Engineer: A glutamine on one helix of our target, a transcriptional regulator from Pseudomonadota, offers its amide for hydrogen bonding to a nanobody's CDR2.

The target is: MNSNIRGACLQPAGPHFQRPSGDEVREVLHLAGFTAGQASRAVGLGAQGDRTVRRWISEESAIPYACWALLCEFAGLGCIWKSD

The starting nanobody is: EVQLVESGGGVVQPGRSLRLSCAASGFAIRSRVMHWVRQAPGKGLEWIGNINFFGTTNYNPSLKSLVTISRDDSTNTLYLQMNSLRAEDTAIYYCARRGYRPGGGDPVIASFAYWGKGTLVTVSS

How does the rest fit?

Analyst: Beside that glutamine, Gln38, CDR1 and CDR2 meet a mostly helical surface, while CDR3 follows the target's N-terminal loop. All structures and binding changes here are computed predictions, unconfirmed by measurement. Numbering runs sequentially along each chain, without an antibody scheme. Each round changes the parent, the best binder so far, and the contact partners I name are the target's.

Engineer: In CDR3, Ile109 only grazes the target's Ser3. What is your best estimate: does I109V strengthen, weaken or preserve binding?

Analyst: Preserves it, by this estimate, so the parent stays. Val109 just brushes Asn2 and Ser3, suggesting that the missing methyl group contributes little.

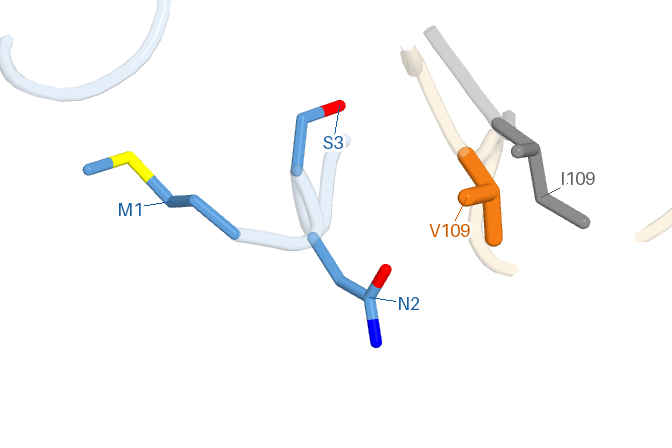
I109V beside target Met1, Asn2 and Ser3, with the old side chain gray, the new one orange and target residues blue. Only one of the repeated predictions is pictured each time, with dashes for its possible hydrogen bonds; a bond that most other predictions lack is treated as absent in the text.

Engineer: The binder's Arg98 rests on Met1, while Tyr100 lies against Leu77 and shares a backbone hydrogen bond with Gly76. What consequence does R98K/Y100F/I109V have?

Analyst: Predicted binding becomes stronger, and this becomes the parent. Phe100 nestles against Leu31, Gly76 and Leu77. Lys98 skims Leu31, which the binder's Ala110 stops packing against, and Val109 has no lasting contact. Phenylalanine may suit that leucine patch, but no change can take the credit alone.

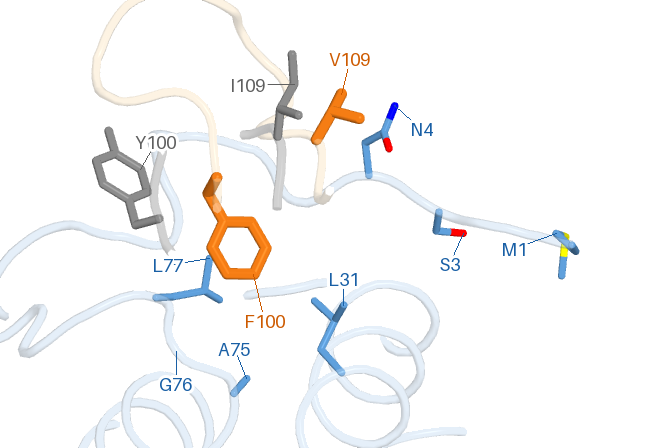
Y100F and I109V with target residues including Ser3, Leu31, Gly76 and Leu77.

Engineer: Pro107 in CDR3 sits against Asn4 and Ile5. Tell me plainly whether P107S helps or harms.

Analyst: Helps greatly, by prediction, and it is carried forward. Ser107 hydrogen-bonds to Asn4. New backbone bonds link the binder's Gly103, Asp106 and Ala110 to Asn4, Gly7 and Asn2 respectively, though Asp106's earlier contacts and Val108's packing on Leu10 go. Removing proline's ring probably lets CDR3 align with the target's loop, besides supplying a hydroxyl.

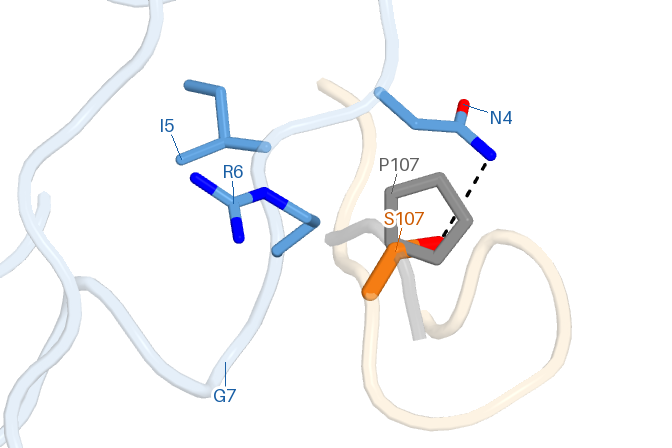
P107S beside target Asn4, Ile5, Arg6 and Gly7.

Engineer: Phe53 in CDR2 leans on the target's Phe74. Would F53M hurt the binder's grip?

Analyst: Yes, it is expected to weaken binding. Met53 reaches Phe34 and Phe74, but the binder's Phe54 loses Ala42. A flexible chain may fit this aromatic patch less well than a ring.

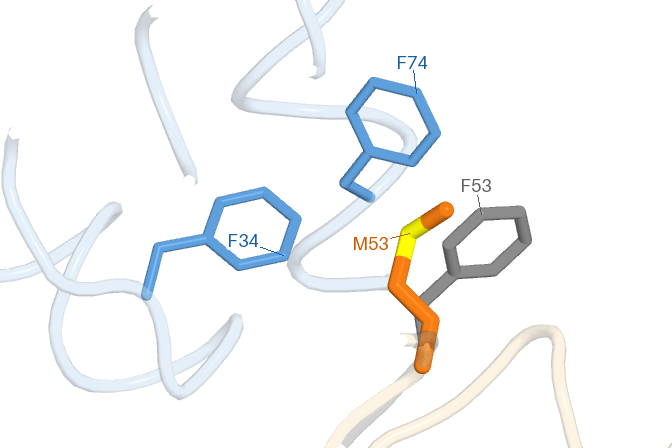
F53M with target Phe34 and Phe74.

Engineer: The binder's Phe54 lies among Phe34, Gln38, Arg41 and Ala42, and Ser107 bonds to Asn4. How do you estimate F54H/S107F affects binding?

Analyst: Weakens it sharply, by this estimate. No reliable bound arrangement emerges, so there are no new contacts to read. A more polar ring at 54 or a bulky one replacing the hydroxyl at 107 could be responsible.

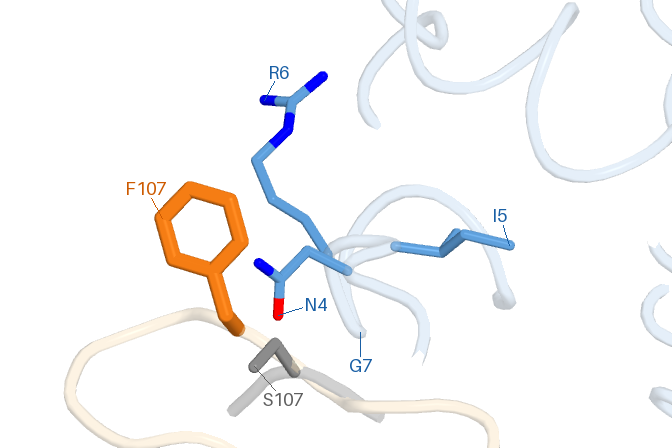
S107F beside target Asn4, Ile5, Arg6 and Gly7.

Engineer: Thr56 in CDR2 hydrogen-bonds to Gln38, and Val108 in CDR3 pairs backbones with Ile5. What does T56H/V108F do to binding?

Analyst: It becomes much weaker in the prediction, and the binder cannot be placed with confidence. Both changes swap a small branched side chain for a ring, so crowding is plausible at either site.

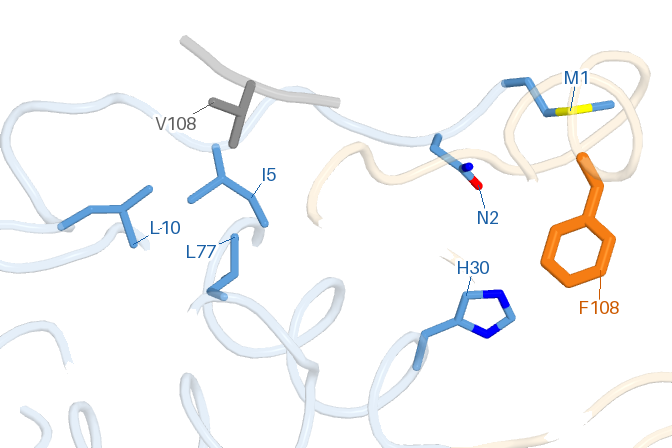
V108F, laid onto the earlier design's pose, with target residues including Ile5, Leu10 and Leu77.

Engineer: T56N/K98V/V108H changes those positions again, plus Lys98, which lightly touches Asn2 and Leu31. Does it help or harm?

Analyst: Harms considerably, as modelled. Asn56 meets Gln38 without the hydrogen bond, Val98 grazes Met1 and Leu31, and His108 keeps the backbone pairing while reaching Leu10. Despite some new packing elsewhere, the binder's Arg32 loses its bond to Glu73's backbone, and Gly103 its bond to Asn4. The lost hydrogen bonds may outweigh the gains.

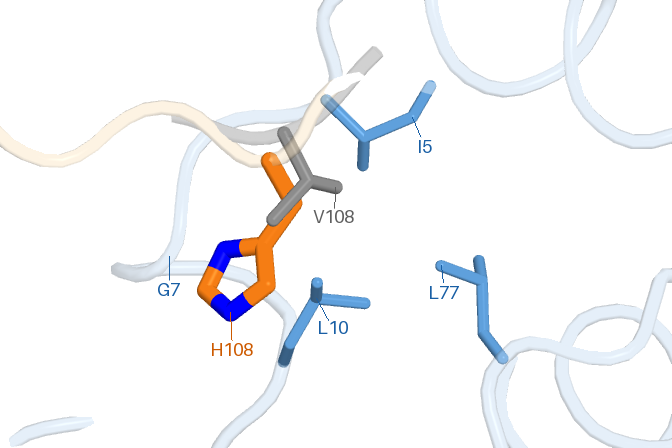
V108H among target Ile5, Gly7, Leu10 and Leu77.

Engineer: The binder's Asp106 pairs backbones with Gly7, next to Ser107 on Asn4. Would D106G/S107T hurt its grip?

Analyst: No, it is predicted to improve it, and this is the new parent. Gly106 keeps the backbone bond, which needs no side chain. Thr107 still bonds to Asn4 and also contacts Ile5 and Arg6, while the binder's Phe53 gains Phe34. Threonine's methyl plausibly adds packing, though the two changes are not separated.

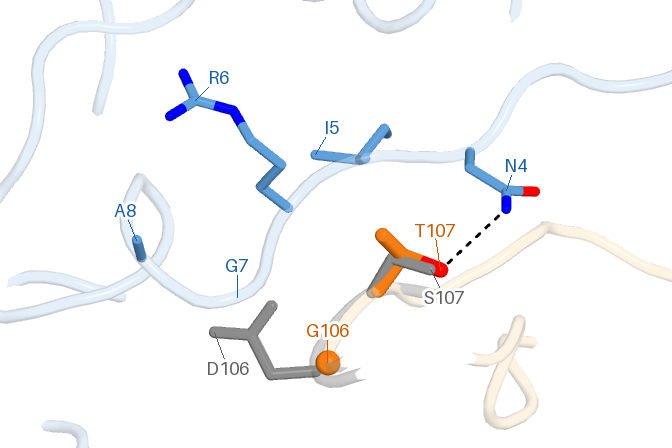
D106G and S107T along target Asn4 through Ala8.

Engineer: In this parent, Lys98 hydrogen-bonds to the target's Asn2. What is your estimate for K98L?

Analyst: It weakens predicted binding a great deal. Leu98 rests on Met1 and cannot make that bond, and the binder's Ala110 loses Leu31. Extra packing by Phe100 and Val108 on the binder apparently cannot replace what lysine's long, polar side chain provides.

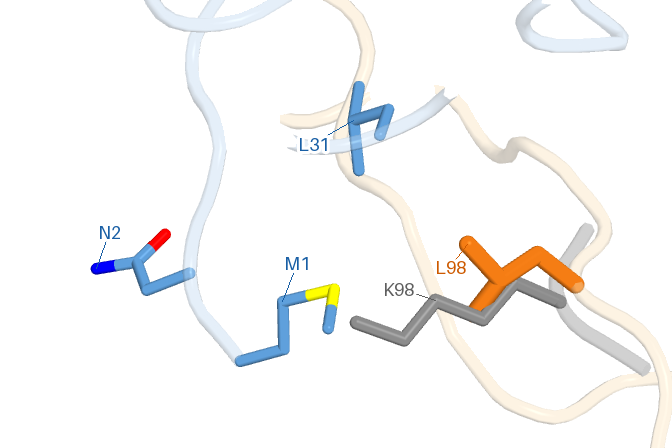
K98L with target Met1, Asn2 and Leu31.

Engineer: Arg32 in CDR1 forms a salt bridge with Glu73, bonds to its backbone and touches Gly76. In CDR3, Val108 pairs with Ile5, and Ala110 bonds through its backbone to Asn2 and touches Leu31. What follows from R32Y/V108Y/A110Y?

Analyst: Computed binding becomes far weaker, with no trustworthy pose. Tyrosine cannot keep the salt bridge, and the rings may crowd CDR3, but the blame cannot be divided.

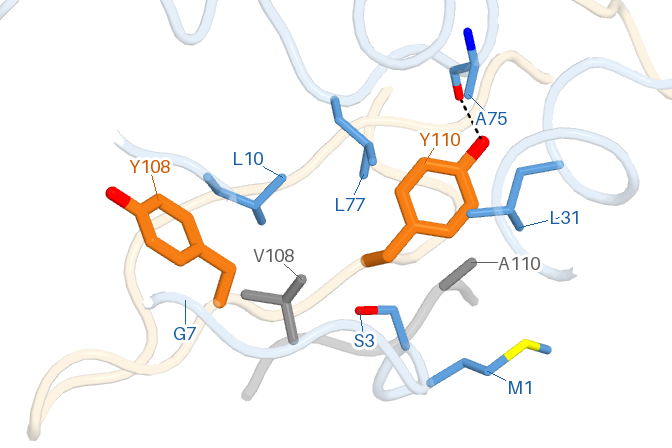
A110Y and V108Y with target residues including Ser3, Leu10, Leu31 and Leu77.

Engineer: Take A110Y alone, replacing that methyl beside the target's Asn2 and Leu31. Plainly, does it help or harm?

Analyst: Harms badly, according to the prediction. Tyr110 touches Asn2, Ser3 and Leu31 and hydrogen-bonds to Glu27, yet the backbone bond to Asn2 disappears. Its bulk may push the two loops out of register, so a wider reach need not mean a better fit.

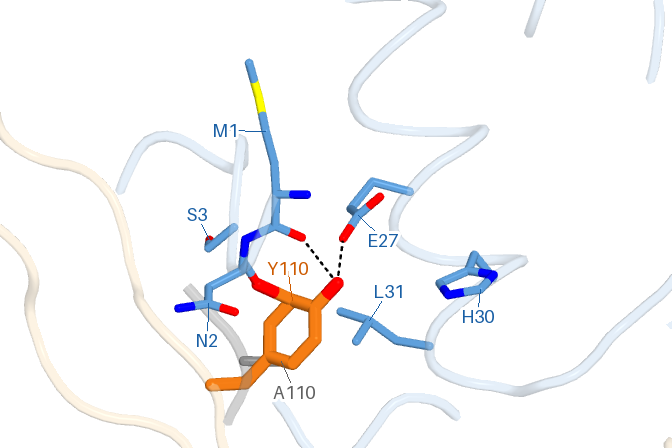
A110Y with target residues including Asn2, Ser3, Glu27 and Leu31.

Engineer: In CDR2, Asn52 hydrogen-bonds to Gly33's backbone and, like Thr56, to Gln38. Would N52I/T56Y loosen the binder's hold?

Analyst: Yes, the expected loss is large. Ile52 lies against Gly33 and Phe34, and Tyr56 against Gln38, but those hydrogen bonds vanish. The binder's Phe53 and Phe54 also lose Phe34 and Gln38 respectively. The small polar pair probably both satisfies the glutamine and positions the neighbouring rings.

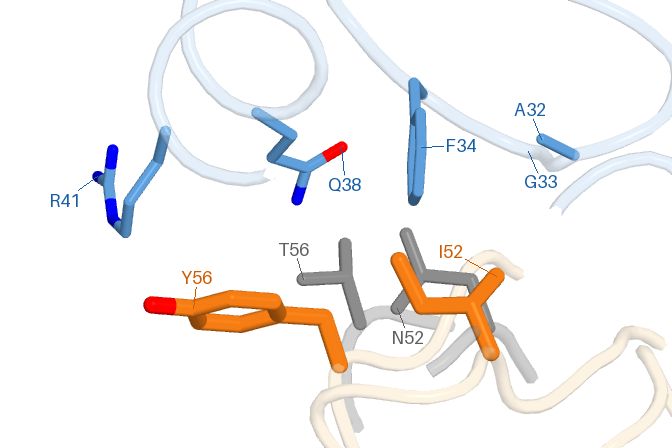
N52I and T56Y with target residues including Gly33, Phe34 and Gln38.

Engineer: The backbone of Gly103 in CDR3 bonds to Asn4. Would you estimate that G103M strengthens, weakens or preserves binding?

Analyst: Weakens, by this estimate. Met103 finds no stable partner and the bond is lost, although the binder's Phe100 and Val108 gain packing. Glycine may permit a backbone shape that larger residues resist.

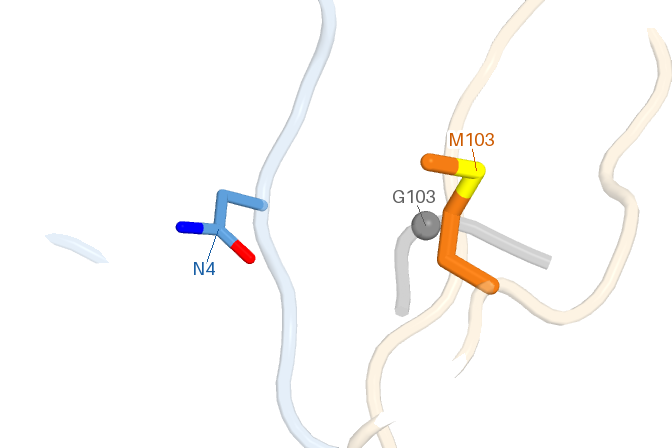
G103M near target Asn4.

Engineer: The binder's Arg32 holds Glu73, Thr107 spans Asn4 to Arg6, and Val108 pairs with Ile5. What consequence does R32Q/T107N/V108S have?

Analyst: Modelled binding becomes much weaker, and the bound geometry is uncertain. The changes remove a positive charge and two beta-branched side chains, which favor an extended backbone. Any of those losses could matter.

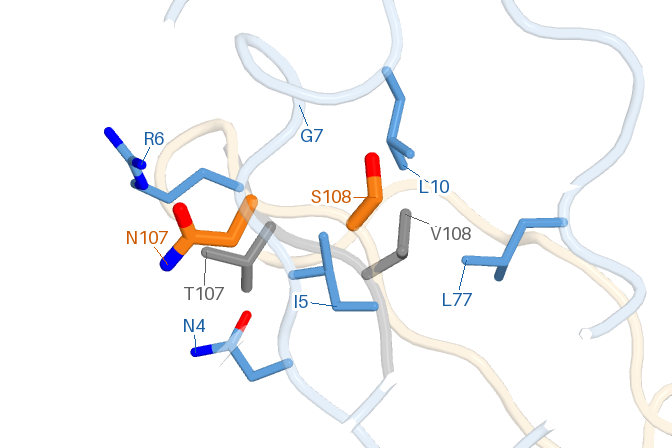
T107N and V108S with target residues including Asn4, Ile5, Arg6 and Leu10.

Engineer: The binder's Ala110 sits against Asn2 and Leu31, while Ser111 has no consistent partner. Tell me whether A110G/S111R helps or harms.

Analyst: Harms, by prediction. Gly110 keeps the backbone bond to Asn2 but gives up the packing, and Arg111 engages nothing steadily. Alanine may be the size that fits, though the arginine could also contribute to the loss.

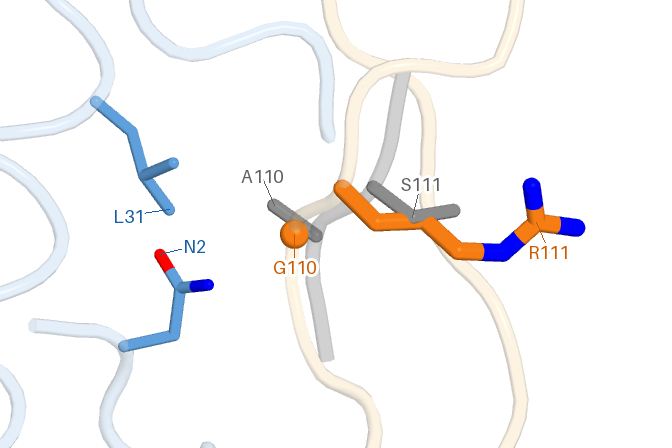
A110G and S111R near target Asn2 and Leu31.

Engineer: On the binder, Phe53 contacts Phe34 and Phe74, Gly103 bonds to Asn4, and Val109 now rests on Asn2. Would F53Y/G103Y/V109L hurt the grip?

Analyst: Yes, it would weaken predicted binding. Tyr53 keeps both aromatic partners, Tyr103 touches Asn4 without the backbone bond, and Leu109 leaves Asn2 and only skims Asn4. That echoes G103M, without isolating position 103.

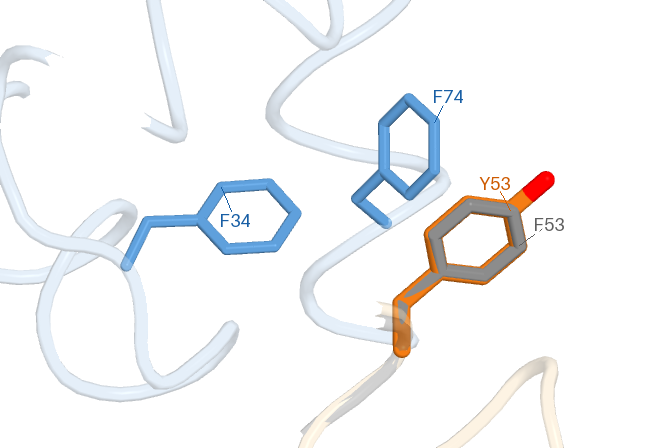
F53Y with target Phe34 and Phe74.

Engineer: The binder's Thr56 bonds to Gln38, Gly104 brushes Asn4, and Val109 meets Asn2. What is your best estimate for T56R/G104S/V109W?

Analyst: Binding weakens severely, by this estimate, and no dependable pose is available to explain it. Arginine and tryptophan may be too large here. Every variant replacing Thr56 fares poorly, but always alongside other changes.

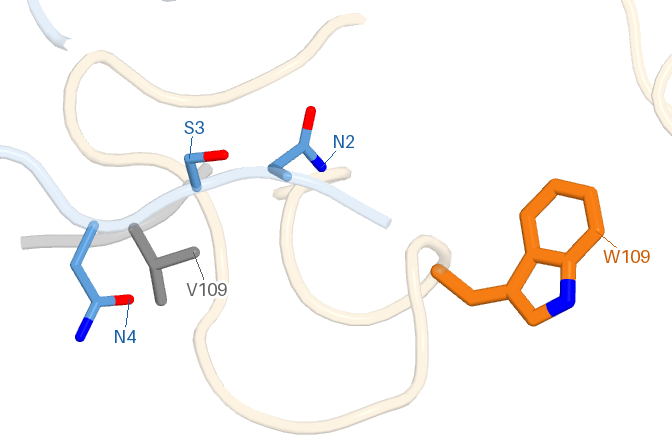
V109W, laid onto the earlier design's pose, beside target Asn2, Ser3 and Asn4.

Engineer: Phe100 in CDR3 covers Leu31, Gly76 and Leu77. What effect does F100L have?

Analyst: Computed binding becomes weaker. Leu100 retains only Leu77, which suggests that this patch needs the breadth of a ring as well as a hydrophobic side chain.

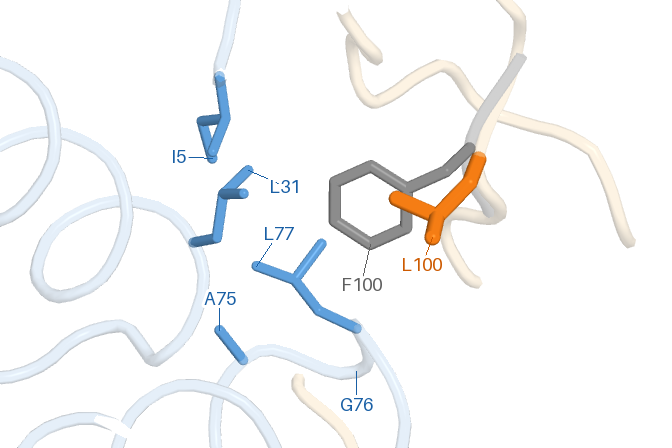
F100L with target residues including Leu31, Gly76 and Leu77.

Engineer: Which design comes out best overall?

Analyst: The parent established by D106G/S107T. It carries R98K/Y100F/D106G/P107T/I109V relative to the start and is predicted to bind far better, with a confidently modelled interface.

Its sequence is: EVQLVESGGGVVQPGRSLRLSCAASGFAIRSRVMHWVRQAPGKGLEWIGNINFFGTTNYNPSLKSLVTISRDDSTNTLYLQMNSLRAEDTAIYYCARKGFRPGGGGTVVASFAYWGKGTLVTVSS

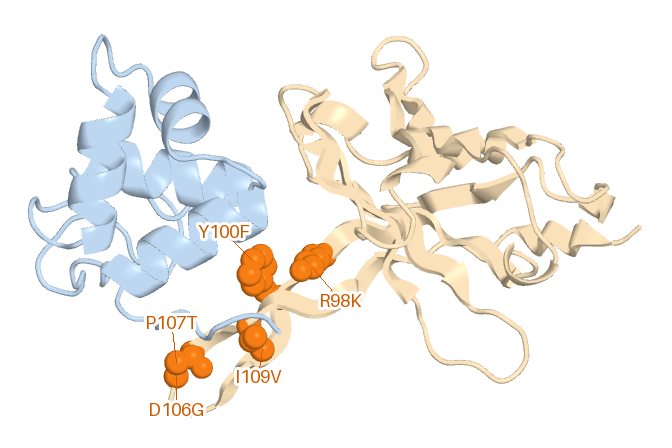
The whole final complex, with the target pale blue, the binder pale orange and side chains that differ from the start as orange spheres.

Engineer: So what does this target want from a binder?

Analyst: Against its helical surface, the predictions favor a binder with positive Arg32 for Glu73, and small hydrogen-bonding Asn52 and Thr56 around Gln38. They favor aromatic rings at binder positions 53 and 54 by Phe34, and at 100 over Leu31 and Leu77. The support for 32, 52, 54 and 56 comes only from contacts and combined changes.

Along the target's N-terminal loop, they favor a compact CDR3 that hydrogen-bonds through its backbone: glycine at 103 and 106, valine at 108 and alanine at 110, with 106 and 108 likewise never changed alone. They also favor a small hydroxyl-bearing residue at 107 for Asn4, and lysine at 98 for Asn2. They disfavor proline at 107, bulky side chains at 103, 110 and probably 108, and giving up a hydrogen bond for extra hydrophobic contact.